The binder covers a stretch of β-sheet and its flanking loops on an aromatic compounds catabolism protein from the Acinetobacter calcoaceticus/baumannii complex. This surface mixes hydrophobic patches with polar and charged side chains.

Target sequence: MKQINGLEYLKSVMKRDLPHAPIHEIMNMKIVEVEYGYIVYQFSPQPCHVNLQGGIHGGYYASILDSVTGGAGHSTIDTNQRIVTIDLNTKMLRPLQVGKQYRSIGKLVNRGKEIIITEGYICDEEGKLYAHGSAVLKKLNID

The starting design, a three-helix minibinder of 88 residues: HHGDDDDGDDEAELDARIERWYRAFRKFAEGLAPLVQPLDDAGLADERSIKRAMRIAAEQVLGSLGPEDADAIAYYRALRARLDRALQ

A model of the two together, with the target as the first chain:
Amino acid sequence: MKQINGLEYLKSVMKRDLPHAPIHEIMNMKIVEVEYGYIVYQFSPQPCHVNLQGGIHGGYYASILDSVTGGAGHSTIDTNQRIVTIDLNTKMLRPLQVGKQYRSIGKLVNRGKEIIITEGYICDEEGKLYAHGSAVLKKLNID
Amino acid sequence: HHGDDDDGDDEAELDARIERWYRAFRKFAEGLAPLVQPLDDAGLADERSIKRAMRIAAEQVLGSLGPEDADAIAYYRALRARLDRALQ
């Protein structure tokens, strides 16, 4: 049913009543917490996510940060809205490791008429920071 | 003294550098919001105007950084240069 708001949609995905986006399955990530303007994913890089040098690909970091910053914004929209990312800025701080468990946290910074600004970060179970990002999102009406 | 002191000090120092960078990044994001808000209110928030706001926010962050913020300085100088090219 397309008549639920963004927060209720994300809660349904977290509870497995609705599927995760296909890219989340490919990146081995899942929603573990969500509230208005706040989302947490848990994820673990897989061998398929490495670059030619054996480290975790930069695109993997960007995919996690895009999902968590976008998810934080998506948790704030109404039933007749969707969002698109206009800009994503990322900083990779520590190397991720294949097989290790991480969390990504997304937070609302500002919600305006059409523009949403969010941030996100990646940390391990000890709270060490691995990456950070910010996003500028635009709200679009679905008819 | 062997091993333990070096390992612990190195990790704590790295954590401190990352936390300083994170504070700079937070400042960028929080500085961007008030620059975008009037554009959004007026219906003028398009890709180019947002890039101009980001360029100003980067400049504001750079103006607030000190000698211990070398990582953040390098990052925001690069962002500013990229935005300058995109706005040409």

All structures here are computed rather than measured, so every effect on binding is a prediction too. Each round tests swaps in the binder against the working design, the best so far, and only improvements carry forward.

Problem: What is the predicted verdict on V36I: tighter, looser or the same binding?

Solution: About the same. Either side chain on helix 1 rests against the target's I115 and I117, and the extra carbon finds no new partner.

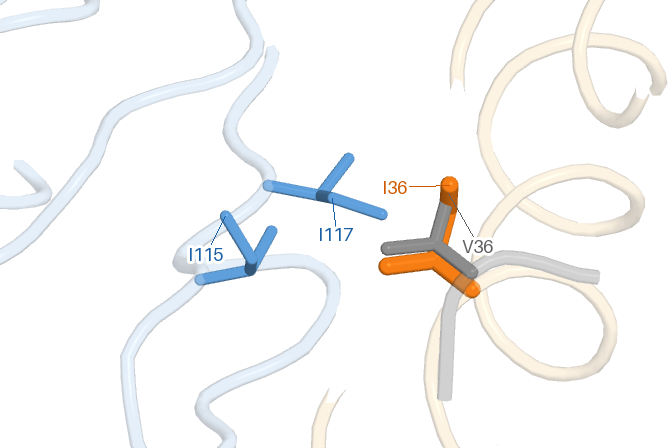
V36I beside target I115 and I117, with the old side chain gray, the new one orange and target residues blue. Each close-up shows one of several predicted models, with close polar atoms joined by dashes; the text follows the consensus of the predictions, so the two can differ.

Problem: Is the D15W variant expected to bind more or less avidly than the working design?

Solution: Less avidly. D15 on helix 1 forms a salt bridge with target R94, which tryptophan cannot do. The variant's placement is uncertain, so blaming that loss is an inference.

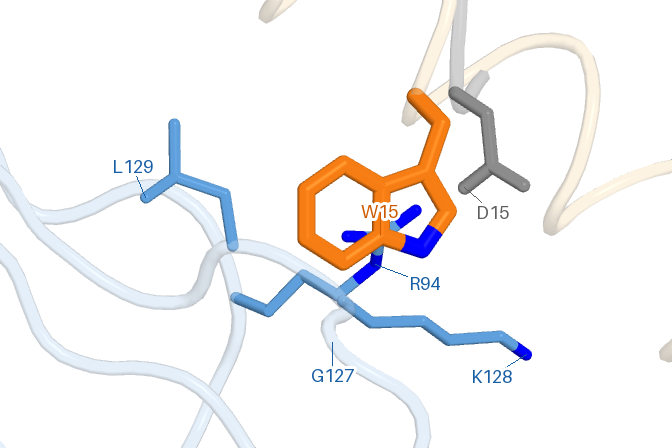
D15W laid onto the earlier pose, near target R94, K128 and L129.

Problem: Up, down or flat: where does A29L send predicted binding?

Solution: Far up, and L29 stays. Alanine on helix 1 only grazes target V109, while leucine reaches target E119, probably filling spare space. Elsewhere, binder R82 gains a salt bridge to target D87, and binder Y22 leaves target L129.

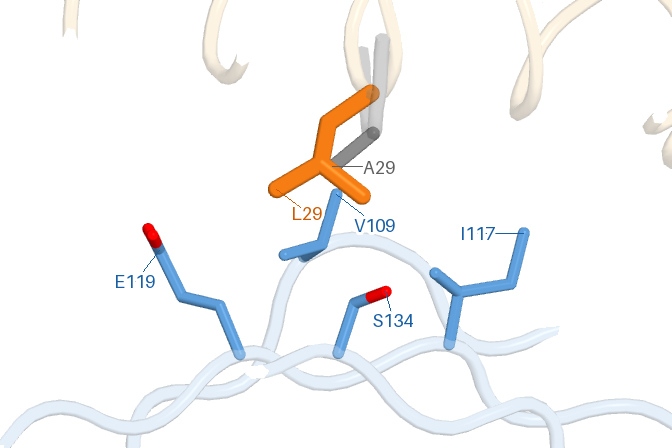
A29L with target V109, I117, E119 and S134.

Problem: Does M54E make modelled binding tighter, looser or the same?

Solution: Much the same. Glutamate on helix 2 keeps methionine's contact with target D87 but puts like charges together. Binder R82 loses its bridge to D87 and binder I50 leaves target I115, so the contacts don't explain the tolerance.

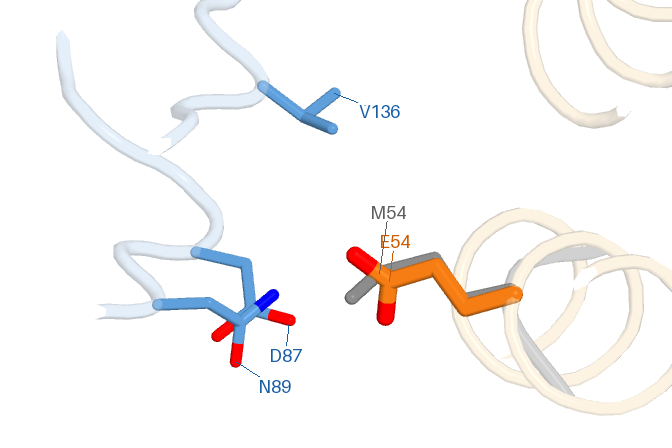
M54E with target D87, N89 and V136.

Problem: Should we expect L79M to bind more or less avidly?

Solution: More avidly, so M79 joins the working design. Leucine on helix 3 hardly reaches target N89, whereas methionine settles against it, plausibly because it is longer and more flexible.

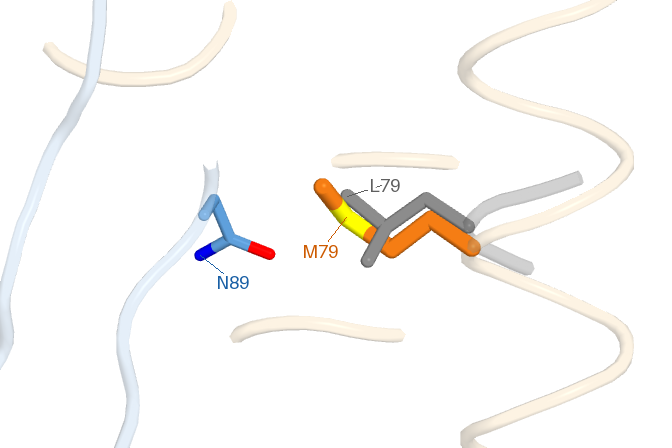
L79M with target N89.

Problem: With E11D and F25H together, is computed binding up, down or flat?

Solution: Roughly flat. On helix 1, the shorter D11 gives up salt bridges to target R94 and K128. H25 keeps phenylalanine's contact with target H132 but trades packing against E119, G133 and S134 for a hydrogen bond to S134, which may compensate.

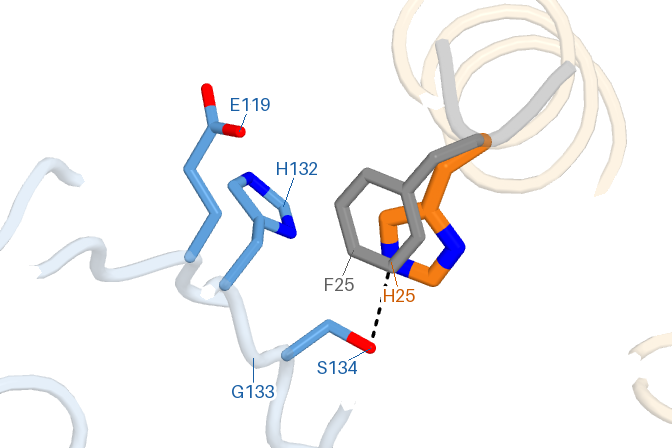
F25H with target E119, H132, G133 and S134.

Problem: What is the predicted verdict on I50V with R82V: tighter, looser or the same?

Solution: Far looser. I50 on helix 2 touches target I86, I115 and V136, and valine retains only V136. On helix 3, replacing R82 removes a salt bridge to target D87 and a hydrogen bond to target N89. Either swap could be responsible.

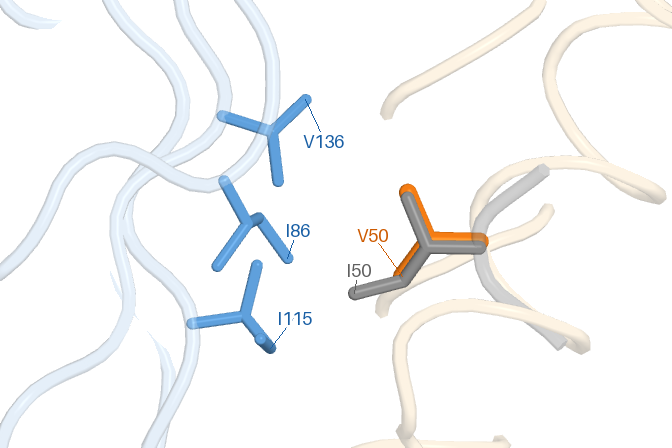
I50V with target I86, I115 and V136.

Problem: Is I50L predicted to bind more or less avidly?

Solution: Less avidly. Leucine holds on to target I115 and V136 but misses I86. It is the same size as isoleucine, which suggests that the position of the branch matters.

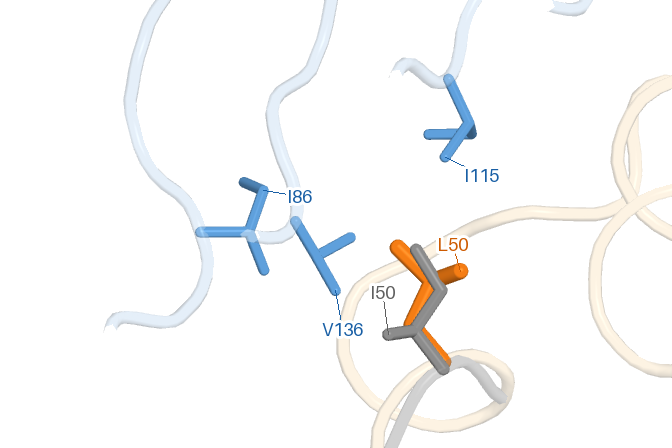
I50L with target I86, I115 and V136.

Problem: Up, down or flat: how do L32E and Y75R move modelled binding?

Solution: Far down. L32 on helix 1 normally covers target I117, while Y75 on helix 3 lies against target T90 and K91 and hydrogen-bonds to T90's backbone. The new charges may suit neither oily I117 nor positive K91, but the variant cannot be placed reliably.

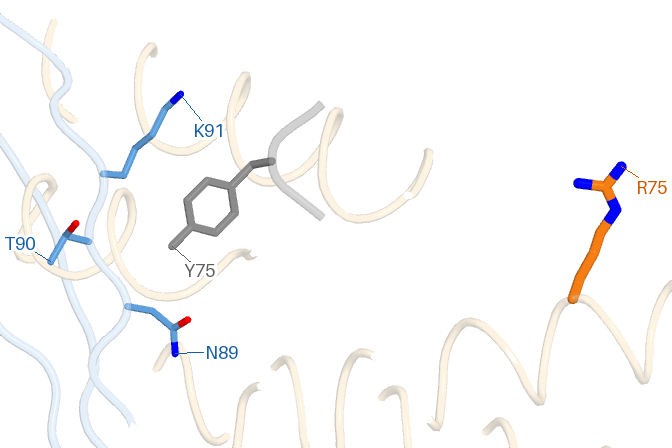
Y75R laid onto the earlier pose, near target N89, T90 and K91.

Problem: Do F25Y and R82N leave predicted binding tighter, looser or the same?

Solution: Much looser. Tyrosine loses target E119 but adds hydrogen bonds to target S134, while the shorter N82 drops arginine's links to target D87 and N89. Their effects cannot be separated.

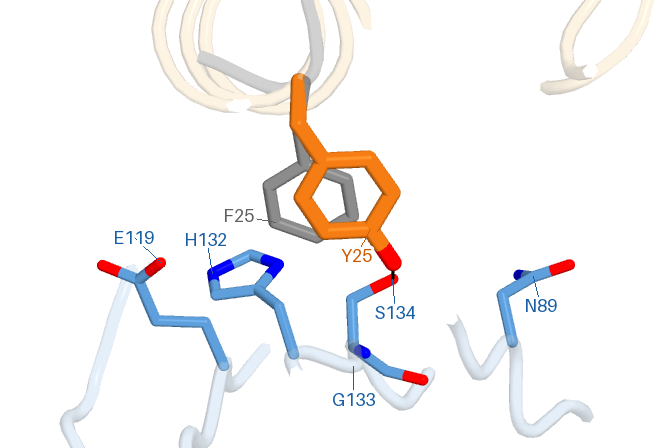
F25Y with target E119, H132, G133 and S134.

Problem: Would you expect D40R to bind more or less avidly?

Solution: Far less avidly, by prediction. D40 on helix 1 nestles against target loop residues G112 to E114 and hydrogen-bonds to the backbone of K113, E114 and I115. Aspartate suits backbone NH groups, and arginine probably cannot substitute, though its own contacts are uncertain.

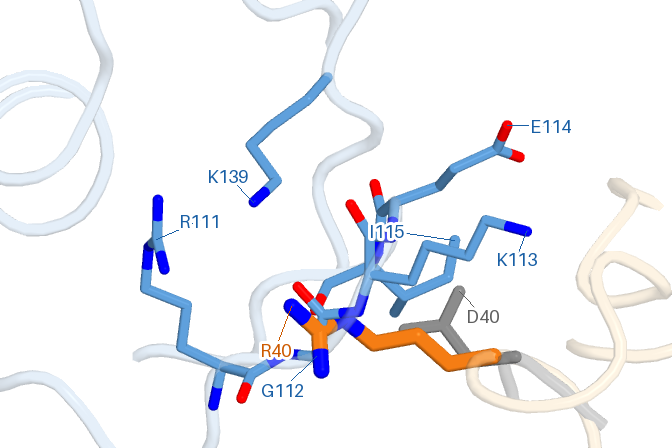
D40R laid onto the earlier pose, near target G112, K113, E114 and I115.

Problem: Is computed binding up, down or flat with I18V and I50F?

Solution: Sharply down, with no trustworthy geometry for the complex. I18 on helix 1 normally meets target L93, R94 and L129. Valine may underfill that patch, or phenylalanine may crowd target I86, I115 and V136.

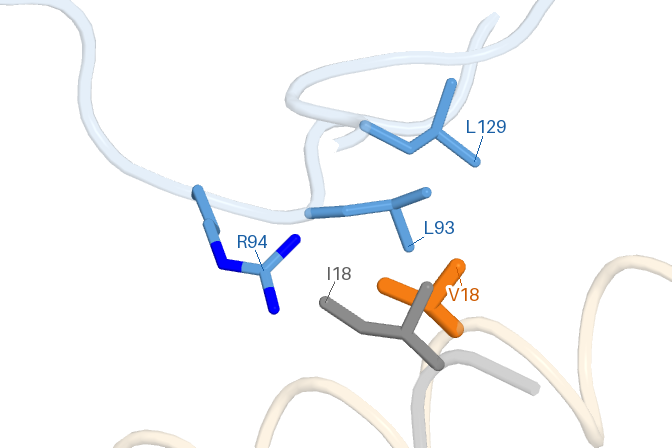
I18V with target L93, R94 and L129.

Problem: What is the modelled verdict on Y22L with Y75N: tighter, looser or the same?

Solution: Tighter, and both swaps stay. L22 on helix 1 preserves the contact with target H132. N75 leaves target T90 and K91 to hydrogen-bond with N89, a natural partner for an amide. Binder W21 gains a hydrogen bond to target H132, and binder L29 shifts from target E119 to V109. Neither swap can take sole credit.

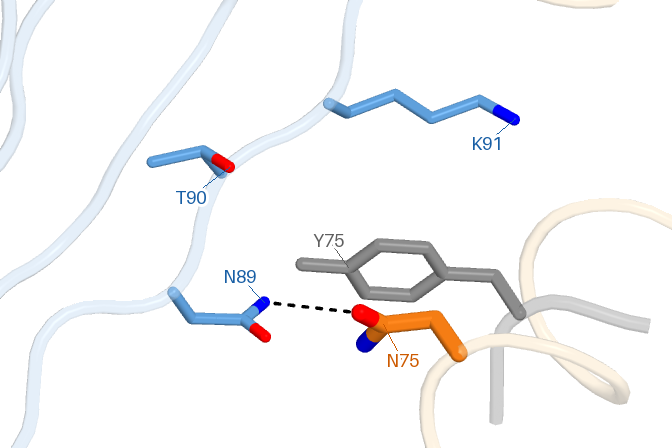
Y75N with target N89, T90 and K91.

Problem: Is E11Y expected to bind more or less avidly?

Solution: Less avidly. Glutamate bridges target R94 and K128, while tyrosine merely brushes K128. Since D11 was tolerated alongside H25 without those bridges, negative charge near this basic patch may be what counts.

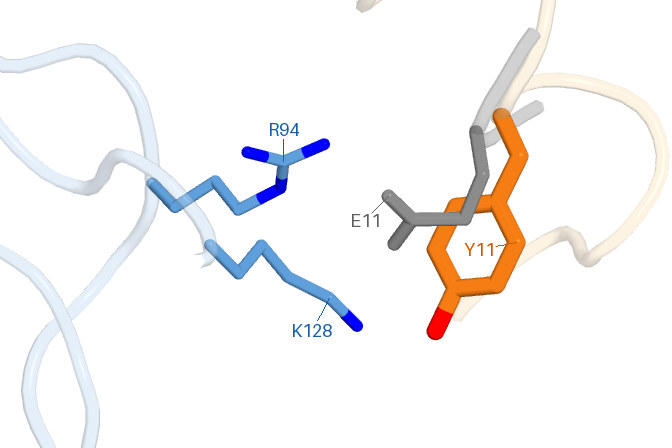
E11Y with target R94 and K128.

Problem: Up, down or flat: what does F25L do to predicted binding?

Solution: Far down. Phenylalanine spans target E119, H132 and S134, but leucine touches only H132, and binder W21 loses its hydrogen bond there. Given the tolerated histidine variant, a flat ring seems to suit this site.

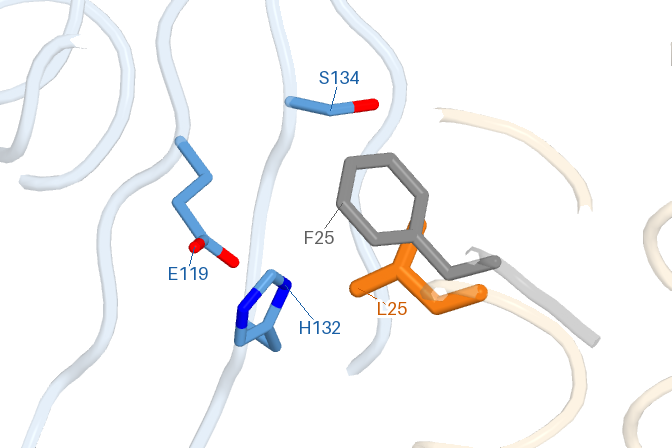
F25L with target E119, H132 and S134.

Problem: Does E47L make computed binding tighter, looser or the same?

Solution: Far looser. Glutamate on helix 2 lies against target I86, which leucine scarcely reaches despite being hydrophobic. Binder I50 also leaves I86, and binder A45 loses its backbone hydrogen bond to target K138, suggesting a local shift.

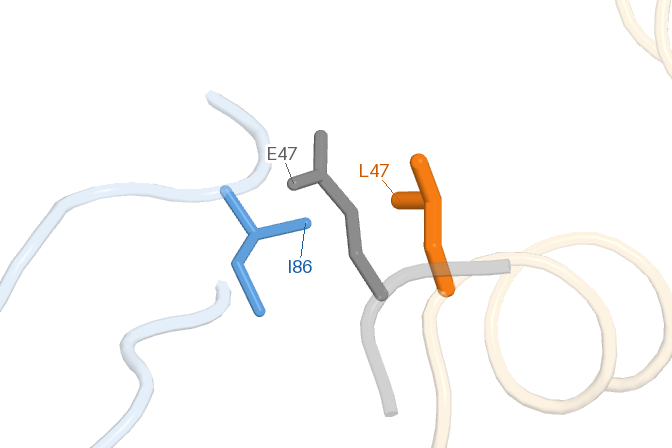
E47L with target I86.

Problem: With E11R and A45K, is the design predicted to bind more or less avidly?

Solution: Far less avidly. R11 replaces the bridges to target R94 and K128 with a positive charge near K128. In a binder loop, K45 gains a salt bridge to target E114 but gives up alanine's contacts with I115 and K138. Both swaps may contribute.

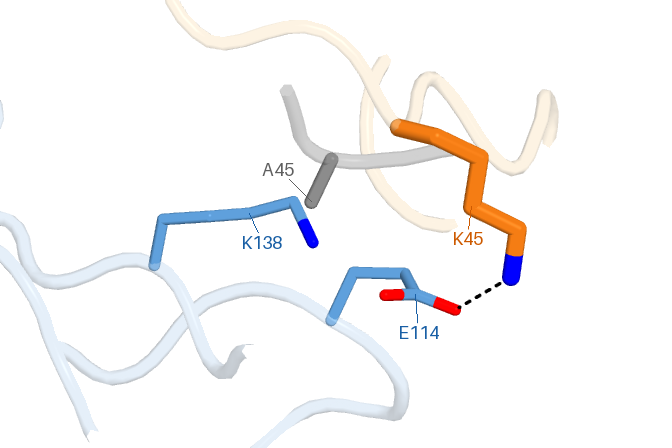
A45K near target E114 and K138, with the old binder laid onto the new pose.

The best design overall carries Y22L, A29L, Y75N and L79M. It has a confidently modelled interface and is predicted to bind far better than the start.

Its sequence: HHGDDDDGDDEAELDARIERWLRAFRKFLEGLAPLVQPLDDAGLADERSIKRAMRIAAEQVLGSLGPEDADAIANYRAMRARLDRALQ

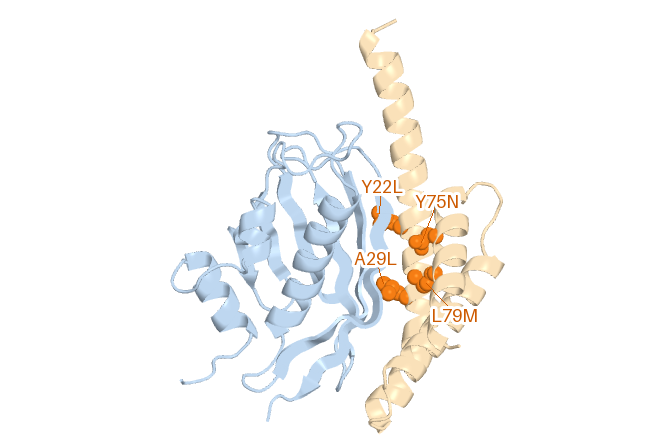
The whole final complex, with the target pale blue, the binder pale orange and side chains that differ from the start as orange spheres.

Along the binder's first helix, the predictions favor a ring at 25 over target H132 and S134, supported by W21, and leucine rather than alanine at 29. They also favor acids at 11 and 15 facing the target's R94 and K128 patch, and aspartate at 40 against the target backbone from K113 to I115.

On the other helices, they favor E47 and I50 against target I86, and methionine at 79 against target N89. Binder L22 and N75 are supported only as a pair, and the case for keeping I18, L32, A45 and R82 also rests on paired swaps.

The predictions argue against replacing the acids at 11, 15 and 40 with bulky or positive side chains, and against leucine at 25, 47 or 50. A new hydrogen bond or salt bridge is no guarantee of a better design when existing contacts are lost along the way.